Nanobody substitutions against a WLM domain-containing protein

The target is a WLM domain-containing protein from Triticinae, possibly just one domain of it: MEVGDLHKVWEIRALKRKPEEPAARALLNRVAKQVQPIMRRRKWRVKVLSEFSPKNPRLLGLNVNRGVEVKLRLRRDGRDLDFIPYEEVLDTMLHELAHNARGPHDAQFYKLWDELRKTELIL

The starting nanobody, numbered sequentially along its chain: QVQLVESGGGLVQAGGSLRLSCAASGFTISNAFLYWYRQAPGKEREWVAAIISIVDAIEYADSVKGRFTISRDNAKNTVYLQMNSLKPEDTAVYYCYVRDREAYWGQGTQVTVSA

Structure prediction before any mutation:
Amino acid sequence: MEVGDLHKVWEIRALKRKPEEPAARALLNRVAKQVQPIMRRRKWRVKVLSEFSPKNPRLLGLNVNRGVEVKLRLRRDGRDLDFIPYEEVLDTMLHELAHNARGPHDAQFYKLWDELRKTELIL
Amino acid sequence: QVQLVESGGGLVQAGGSLRLSCAASGFTISNAFLYWYRQAPGKEREWVAAIISIVDAIEYADSVKGRFTISRDNAKNTVYLQMNSLKPEDTAVYYCYVRDREAYWGQGTQVTVSA
């Protein structure tokens, strides 16, 4: 039974072993706050929004089990103090949120992602 | 050359207040990441409060929320930490940490909170 507002990011987690954890937390919090209206409208939830640092430098985000956990890279690979610009982090988040509705990267996925971008990104 | 000069530490009774200052020279703080850290005897240095310029946010460690306030005065190129309702557990050396592309640490100022 859904009680109250469940269509949001419930918890954020930054990597504690990385320098400047407060900056990473601030980025995650800003993203969570900005996407909250979209999540409410589309009835999406993310239990944990977390920072990760995957070995594959091309991997920017991951959606685990349609919102159980969404993972975002916040720092340039190999440069722990070089935070990715907010708009790029937000775009990755929109990509991963689209996976709450569409698993494969097909035409319908890209249409959804484009709709989210037009709503949230300044061009 | 960059210099960070901390001041405002001292001995205070529990429940009291102190205001720490960190005056920067050779460096403009307006766009920098601004932190206060502390290190208690026998413990690792931990962050306490931060101004995160890239998202215009202020962050506090859970142990100090509602008691400590970080602020800055860009005209004086100075970072502050207002510490209220001090506890013996707040006893530590407090450090100013300022970062743009490079990181700079102050020398630290001792805060001692007696029961």

Every structure and outcome here reflects a prediction model's view of the interface, and none is a lab measurement.

The first candidate combines F33L and A103P. The binder's F33, in CDR1, rests against target A23 and F83, while A103 in CDR3 makes no steady contact. Swap in both and the nanobody ends up a stronger predicted binder. L33 only grazes target E20, but P103 reaches target L81. Proline may also stiffen the loop, though the two effects can't be separated here. This becomes the running best.

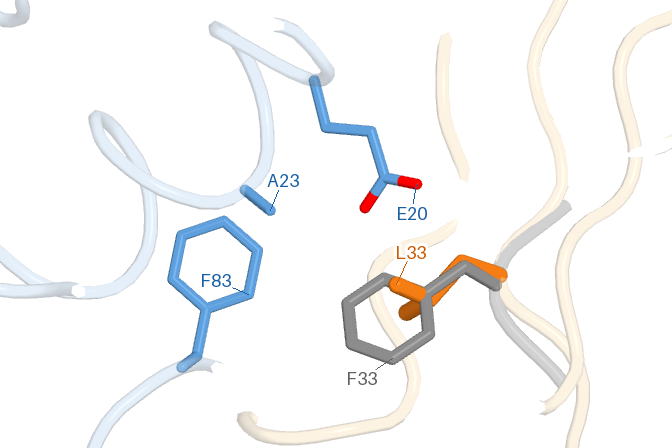
F33L near target E20, A23 and F83, with the old side chain gray, the new one orange and target residues blue. These views use one predicted model apiece and draw its polar contacts as dashes; the description keeps to bonds found in a majority of the models.

Consider L33T with Y97T. L33 has little contact, whereas Y97 in CDR3 lies against target E20 and hydrogen bonds to it. Predicted affinity is sharply lowered, and the model finds no convincing placement for the binder. Threonine is probably too short to replace the tyrosine, although L33T may contribute. Both are dropped.

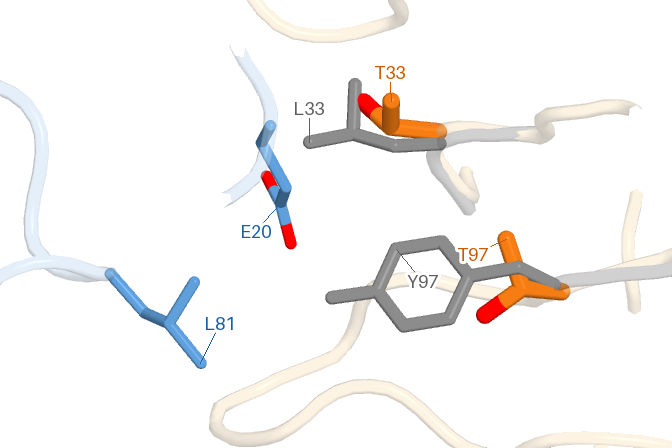
Y97T and L33T overlaid on the earlier pose, with target E20 and L81.

Next is E59K, in CDR2, where the glutamate touches target P22 and A26. If it is made, binding is likely to be poorer. The nanobody docks differently, with K59 forming a salt bridge to target E87 and contacting target L121, including a backbone hydrogen bond. Reversing the charge may disfavor the original site, and the new contacts apparently don't compensate. E59 stays.

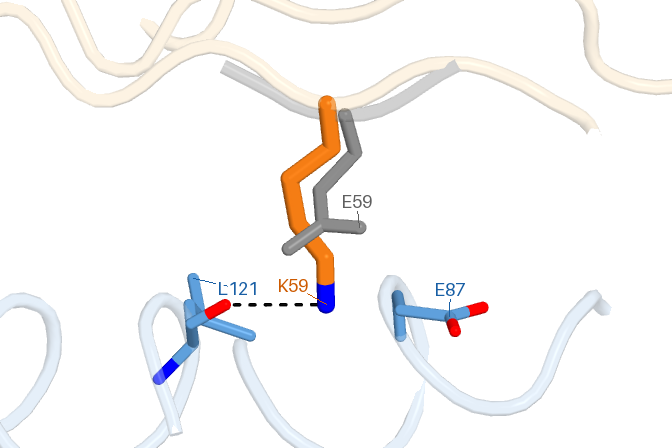
E59K with target E87 and L121, the old binder overlaid on the new pose.

A50T comes paired with R99F. A50 in CDR2 sits against target P22. R99 in CDR3 touches target E20 and L81, making a salt bridge to the first and a hydrogen bond to the backbone of the second. With both substitutions in place, predicted binding falls steeply and no reliable pose emerges. Phenylalanine can make neither polar interaction, and threonine may crowd P22, so either could be responsible. Neither is kept.

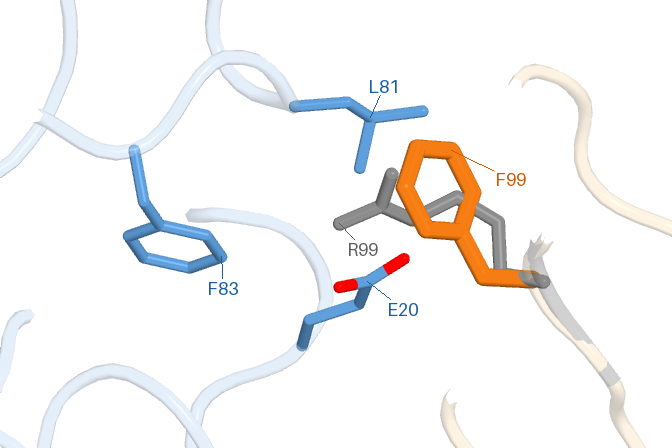
R99F overlaid on the earlier pose, with target E20, L81 and F83.

A50F and V55L enlarge two CDR2 residues, the alanine on target P22 and a valine that meets target A26, L27 and R30. Swap them in and the result is a much weaker predicted binder, with no dependable docking position. There may be too little room against this target helix, particularly for a ring. The running best is unchanged.

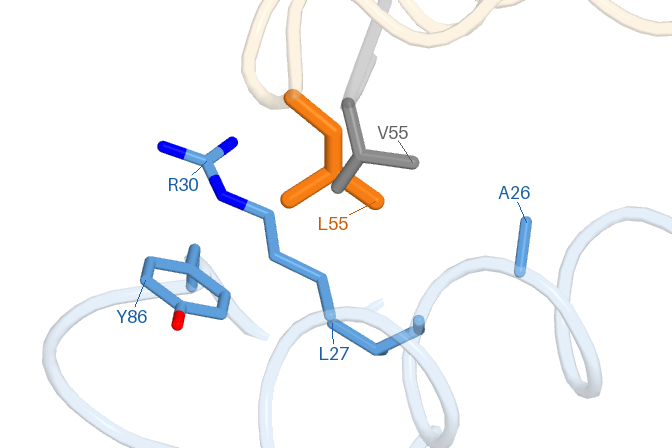
V55L with target A26, L27, R30 and Y86.

Consider A50S with A57S, which add hydroxyls to the P22 contact and to a CDR2 residue that just brushes target A26. Computed affinity is greatly lowered, and the model cannot settle on a pose. Burying a hydroxyl against a nonpolar surface could be costly, though the pair doesn't reveal which serine matters. Both alanines stay.

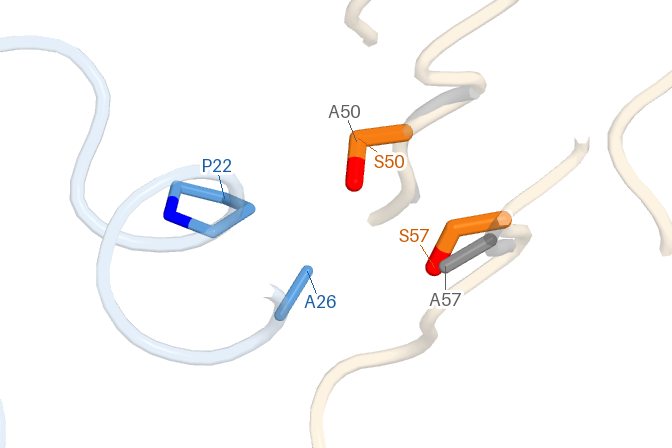
A50S and A57S overlaid on the earlier pose, with target P22 and A26.

V55G and Y97K alter the valine on target A26, L27 and R30 and the tyrosine on target E20. If both are made, binding is likely to be far poorer. The complex has no trustworthy pose. Lysine could in principle pair with E20, but it lacks the ring's broad surface, and glycine removes the valine's packing altogether. Either loss could explain the result, and both are discarded.

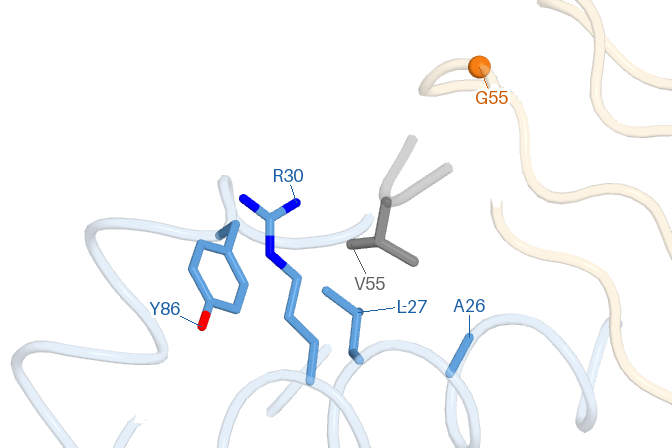
V55G overlaid on the earlier pose, with target A26, L27, R30 and Y86.

In CDR3, D100G changes a residue with no steady target contact, and P103A reverts the proline touching target L81. With these in place, predicted binding falls a long way. Neither new residue holds a contact, and the binder's I54 also loses target F83. Losing the proline or adding a flexible glycine may loosen the loop enough to shift the wider interface. The running best stands.

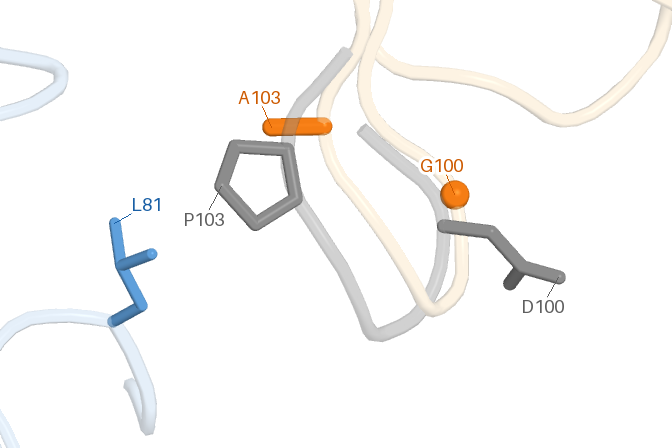
P103A and D100G with target L81.

The next pair is A50I and I52L. A50 touches target P22, and I52, also in CDR2, covers target P22, A23 and A26. Swap in both and the binder is predicted to end up far weaker, with no credible pose. The new residues are still hydrophobic, so shape is the likelier problem. Neither is carried forward.

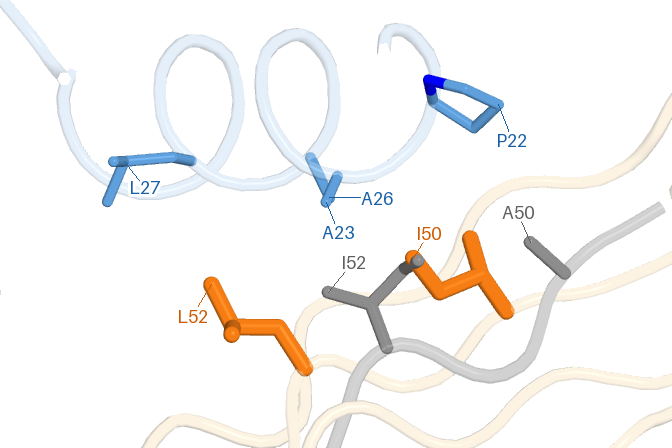
I52L and A50I with target P22, A23, A26 and L27.

Consider L33N alone, replacing the leucine that grazes target E20. Predicted affinity is neither appreciably raised nor lowered. N33 gains a hydrogen bond to E20, but such a bond may only repay the cost of taking both groups out of water. The running best keeps L33.

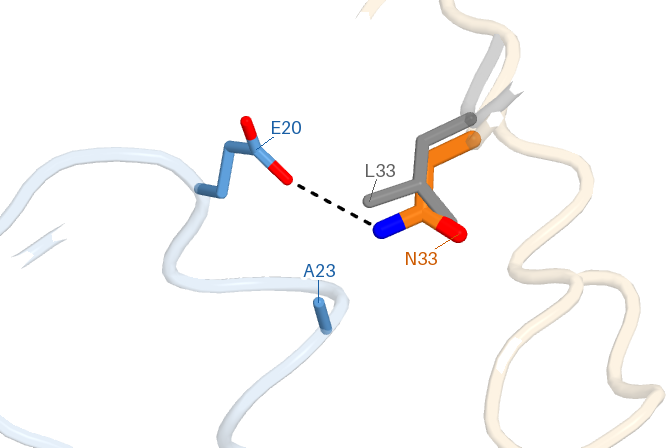
L33N with target E20 and A23.

I54M and I58L are both in CDR2, where I54 touches target F83 and I58 has no steady contact. If they are made, binding is likely to be better. M54 reaches target A23 and L27 as well as F83, while L58 stays out of contact. The binder's V55 loses L27, but its framework W47 and its E59 both gain target R25, the glutamate through a salt bridge. Flexible methionine may suit this hydrophobic patch, though L58 could also help by adjusting its neighbor E59. The pair becomes the running best.

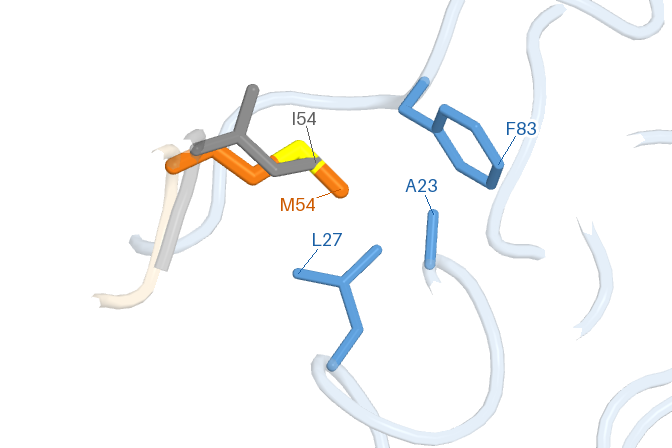
I54M with target A23, L27 and F83.

Y35I changes a CDR1 tyrosine that lies against target E20 and P22 and hydrogen bonds to E20. With it in place, predicted binding rises. I35 touches both residues without the hydrogen bond, and the binder's L33 now settles against target E20 and A23, while M54 gives up A23 and L27. The smaller side chain may let CDR1 sit closer, outweighing the lost bond. This is the new running best.

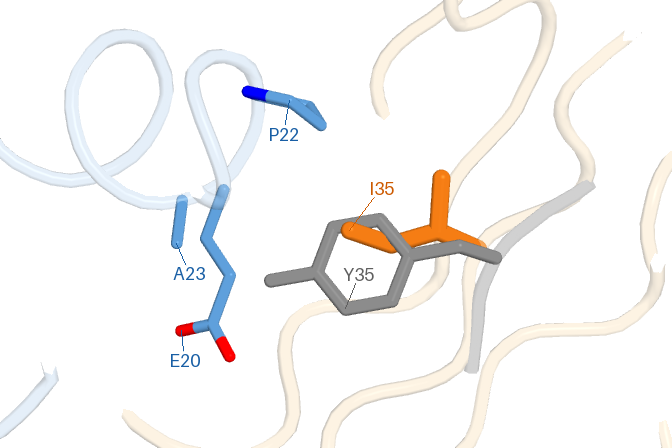
Y35I with target E20, P22 and A23.

M54T replaces the methionine touching target F83. Swap it in and the nanobody ends up a weaker predicted binder. T54 has no steady contact, and the neighboring V55 loses target A26. Threonine is probably too short and polar to engage F83 as isoleucine and methionine do. M54 stays.

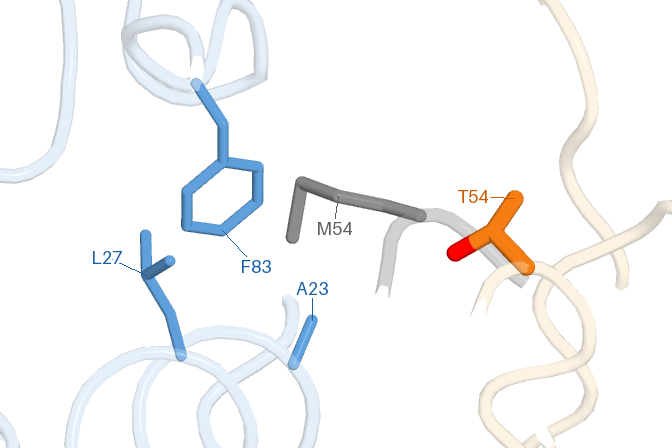
M54T with target A23, L27 and F83.

Consider I52T with E59Y. I52 covers target P22, A23 and A26. E59 now touches target P22, R25 and A26, with a salt bridge to R25 and a hydrogen bond to target N29. Predicted affinity is lowered. The binder moves to another pose, with Y59 against target K118 and I122 and T52 skimming target D114 and I122. Giving up both a nonpolar contact and a charge pair plausibly undermines the original site. Neither is kept.

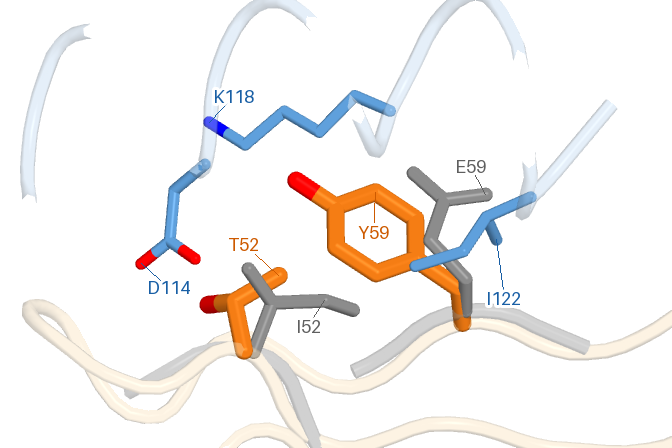
E59Y and I52T with target D114, K118 and I122, the old binder overlaid on the new pose.

I35M and P103W change the isoleucine on target E20 and P22 and the proline on target L81. If both are made, binding is likely to be much poorer, and the model offers no firm placement. Tryptophan adds bulk and removes the proline's constraint on the loop, but methionine's share of the effect is unknown. The running best is unchanged.

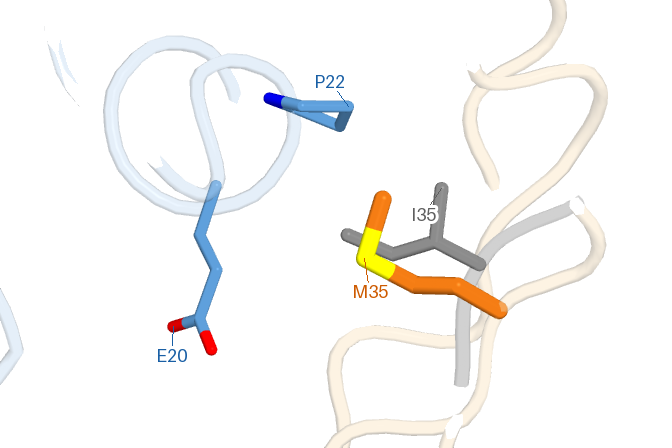
I35M with target E20 and P22.

D100G now appears alone, at a residue that still has no steady target contact. With it in place, predicted binding stays about level. G100 makes no contact either. This points to P103A as the main cause of the earlier paired loss, although the surrounding design has changed since. D100 is retained.

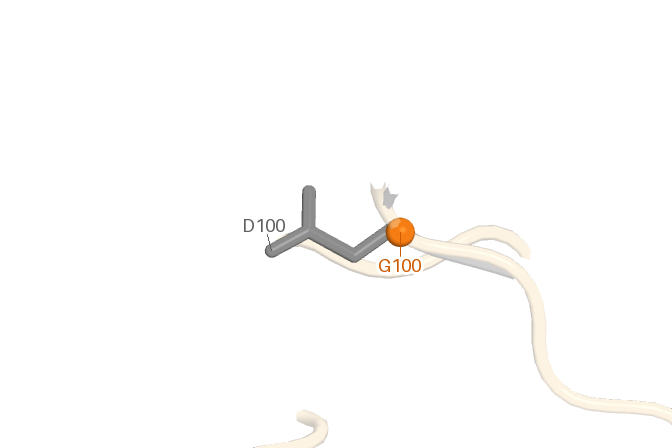
D100G, with no target residue close enough to be drawn.

A50I, on its own, enlarges the alanine against target P22. Swap it in and the predicted binder is much weaker, with no reliable pose. This substitution is enough by itself to disrupt the modelled complex, probably through crowding. Serine, threonine and phenylalanine are also larger than alanine and fit that reading, though they appear only in pairs. A50 stays.

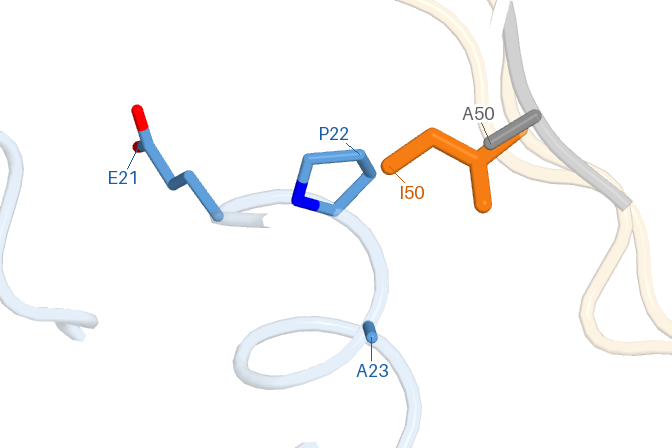
A50I overlaid on the earlier pose, with target E21, P22 and A23.

Consider I52L alone, at the residue spanning target P22, A23 and A26. Predicted affinity is greatly lowered. L52 keeps A23 and A26 but loses P22. The binder's M54 also loses target F83, and its V55 loses target A26 and R30. Moving the side chain's branch point seems to unseat this whole stretch of CDR2, so I52 is kept.

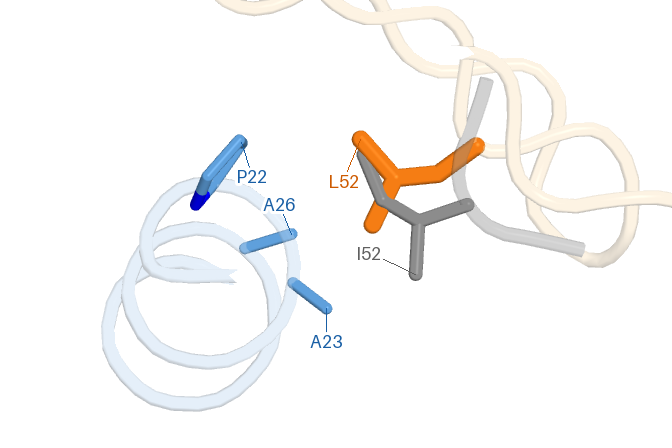
I52L with target P22, A23 and A26.

E59Y alone replaces the glutamate that touches target P22 and A26 and bonds to target R25 and N29. If it is made, binding is likely to be far poorer. The pose changes, with Y59 again on target K118 and I122, so that move doesn't require I52T. Both lysine and tyrosine here relocate the binder, which suggests the acidic side chain helps hold it at the original site. E59 stays.

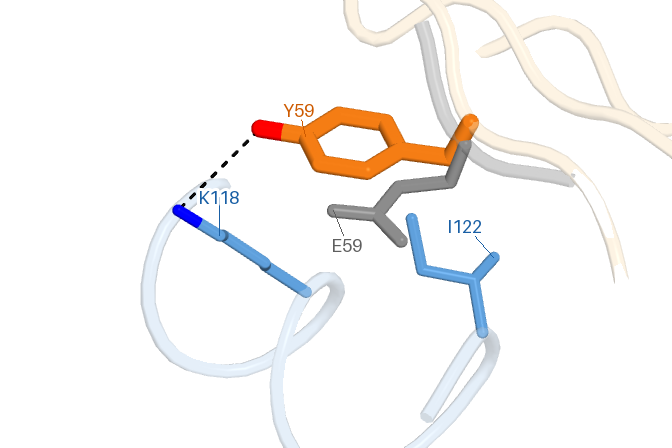
E59Y with target K118 and I122, the old binder overlaid on the new pose.

The overall best carries F33L, Y35I, I54M, I58L and A103P. It has a confidently modelled interface and is predicted to bind far better than the start: QVQLVESGGGLVQAGGSLRLSCAASGFTISNALLIWYRQAPGKEREWVAAIISMVDALEYADSVKGRFTISRDNAKNTVYLQMNSLKPEDTAVYYCYVRDREPYWGQGTQVTVSA

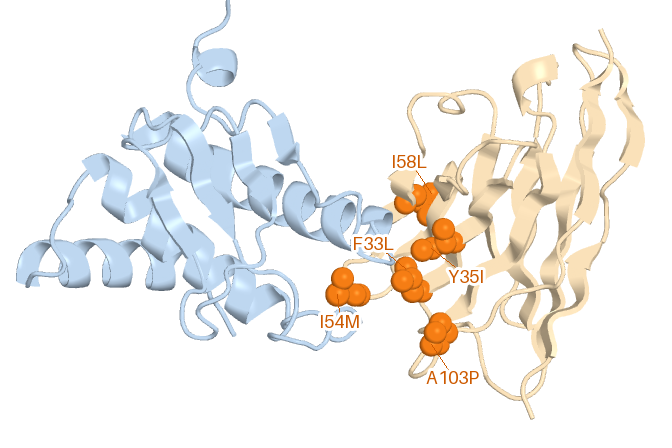
The final complex, with the target pale blue, the binder pale orange and side chains that differ from the start as orange spheres.

The predictions favor a close, nonpolar fit around target P22, A23 and A26. On the binder, that means a small alanine at 50, isoleucine rather than leucine at 52, and isoleucine over tyrosine at 35. Beside these, V55 meets target A26 and R30, framework W47 meets target E21, P22 and R25, and position 54 does best with a sizable hydrophobic side chain such as methionine against target F83.

Around that core, the modelled interface pairs binder E59 with target R25 and N29, and binder Y97 and R99 with target E20, while R99 and P103 hold target L81. Keeping V55, Y97, R99 and P103 is favored, though their replacements appear only in pairs. Position 33 tolerates leucine or asparagine, and 100 tolerates glycine. The predictions argue against adding bulk at 50, reshaping 52, putting a short polar residue at 54 or giving up the negative charge at 59.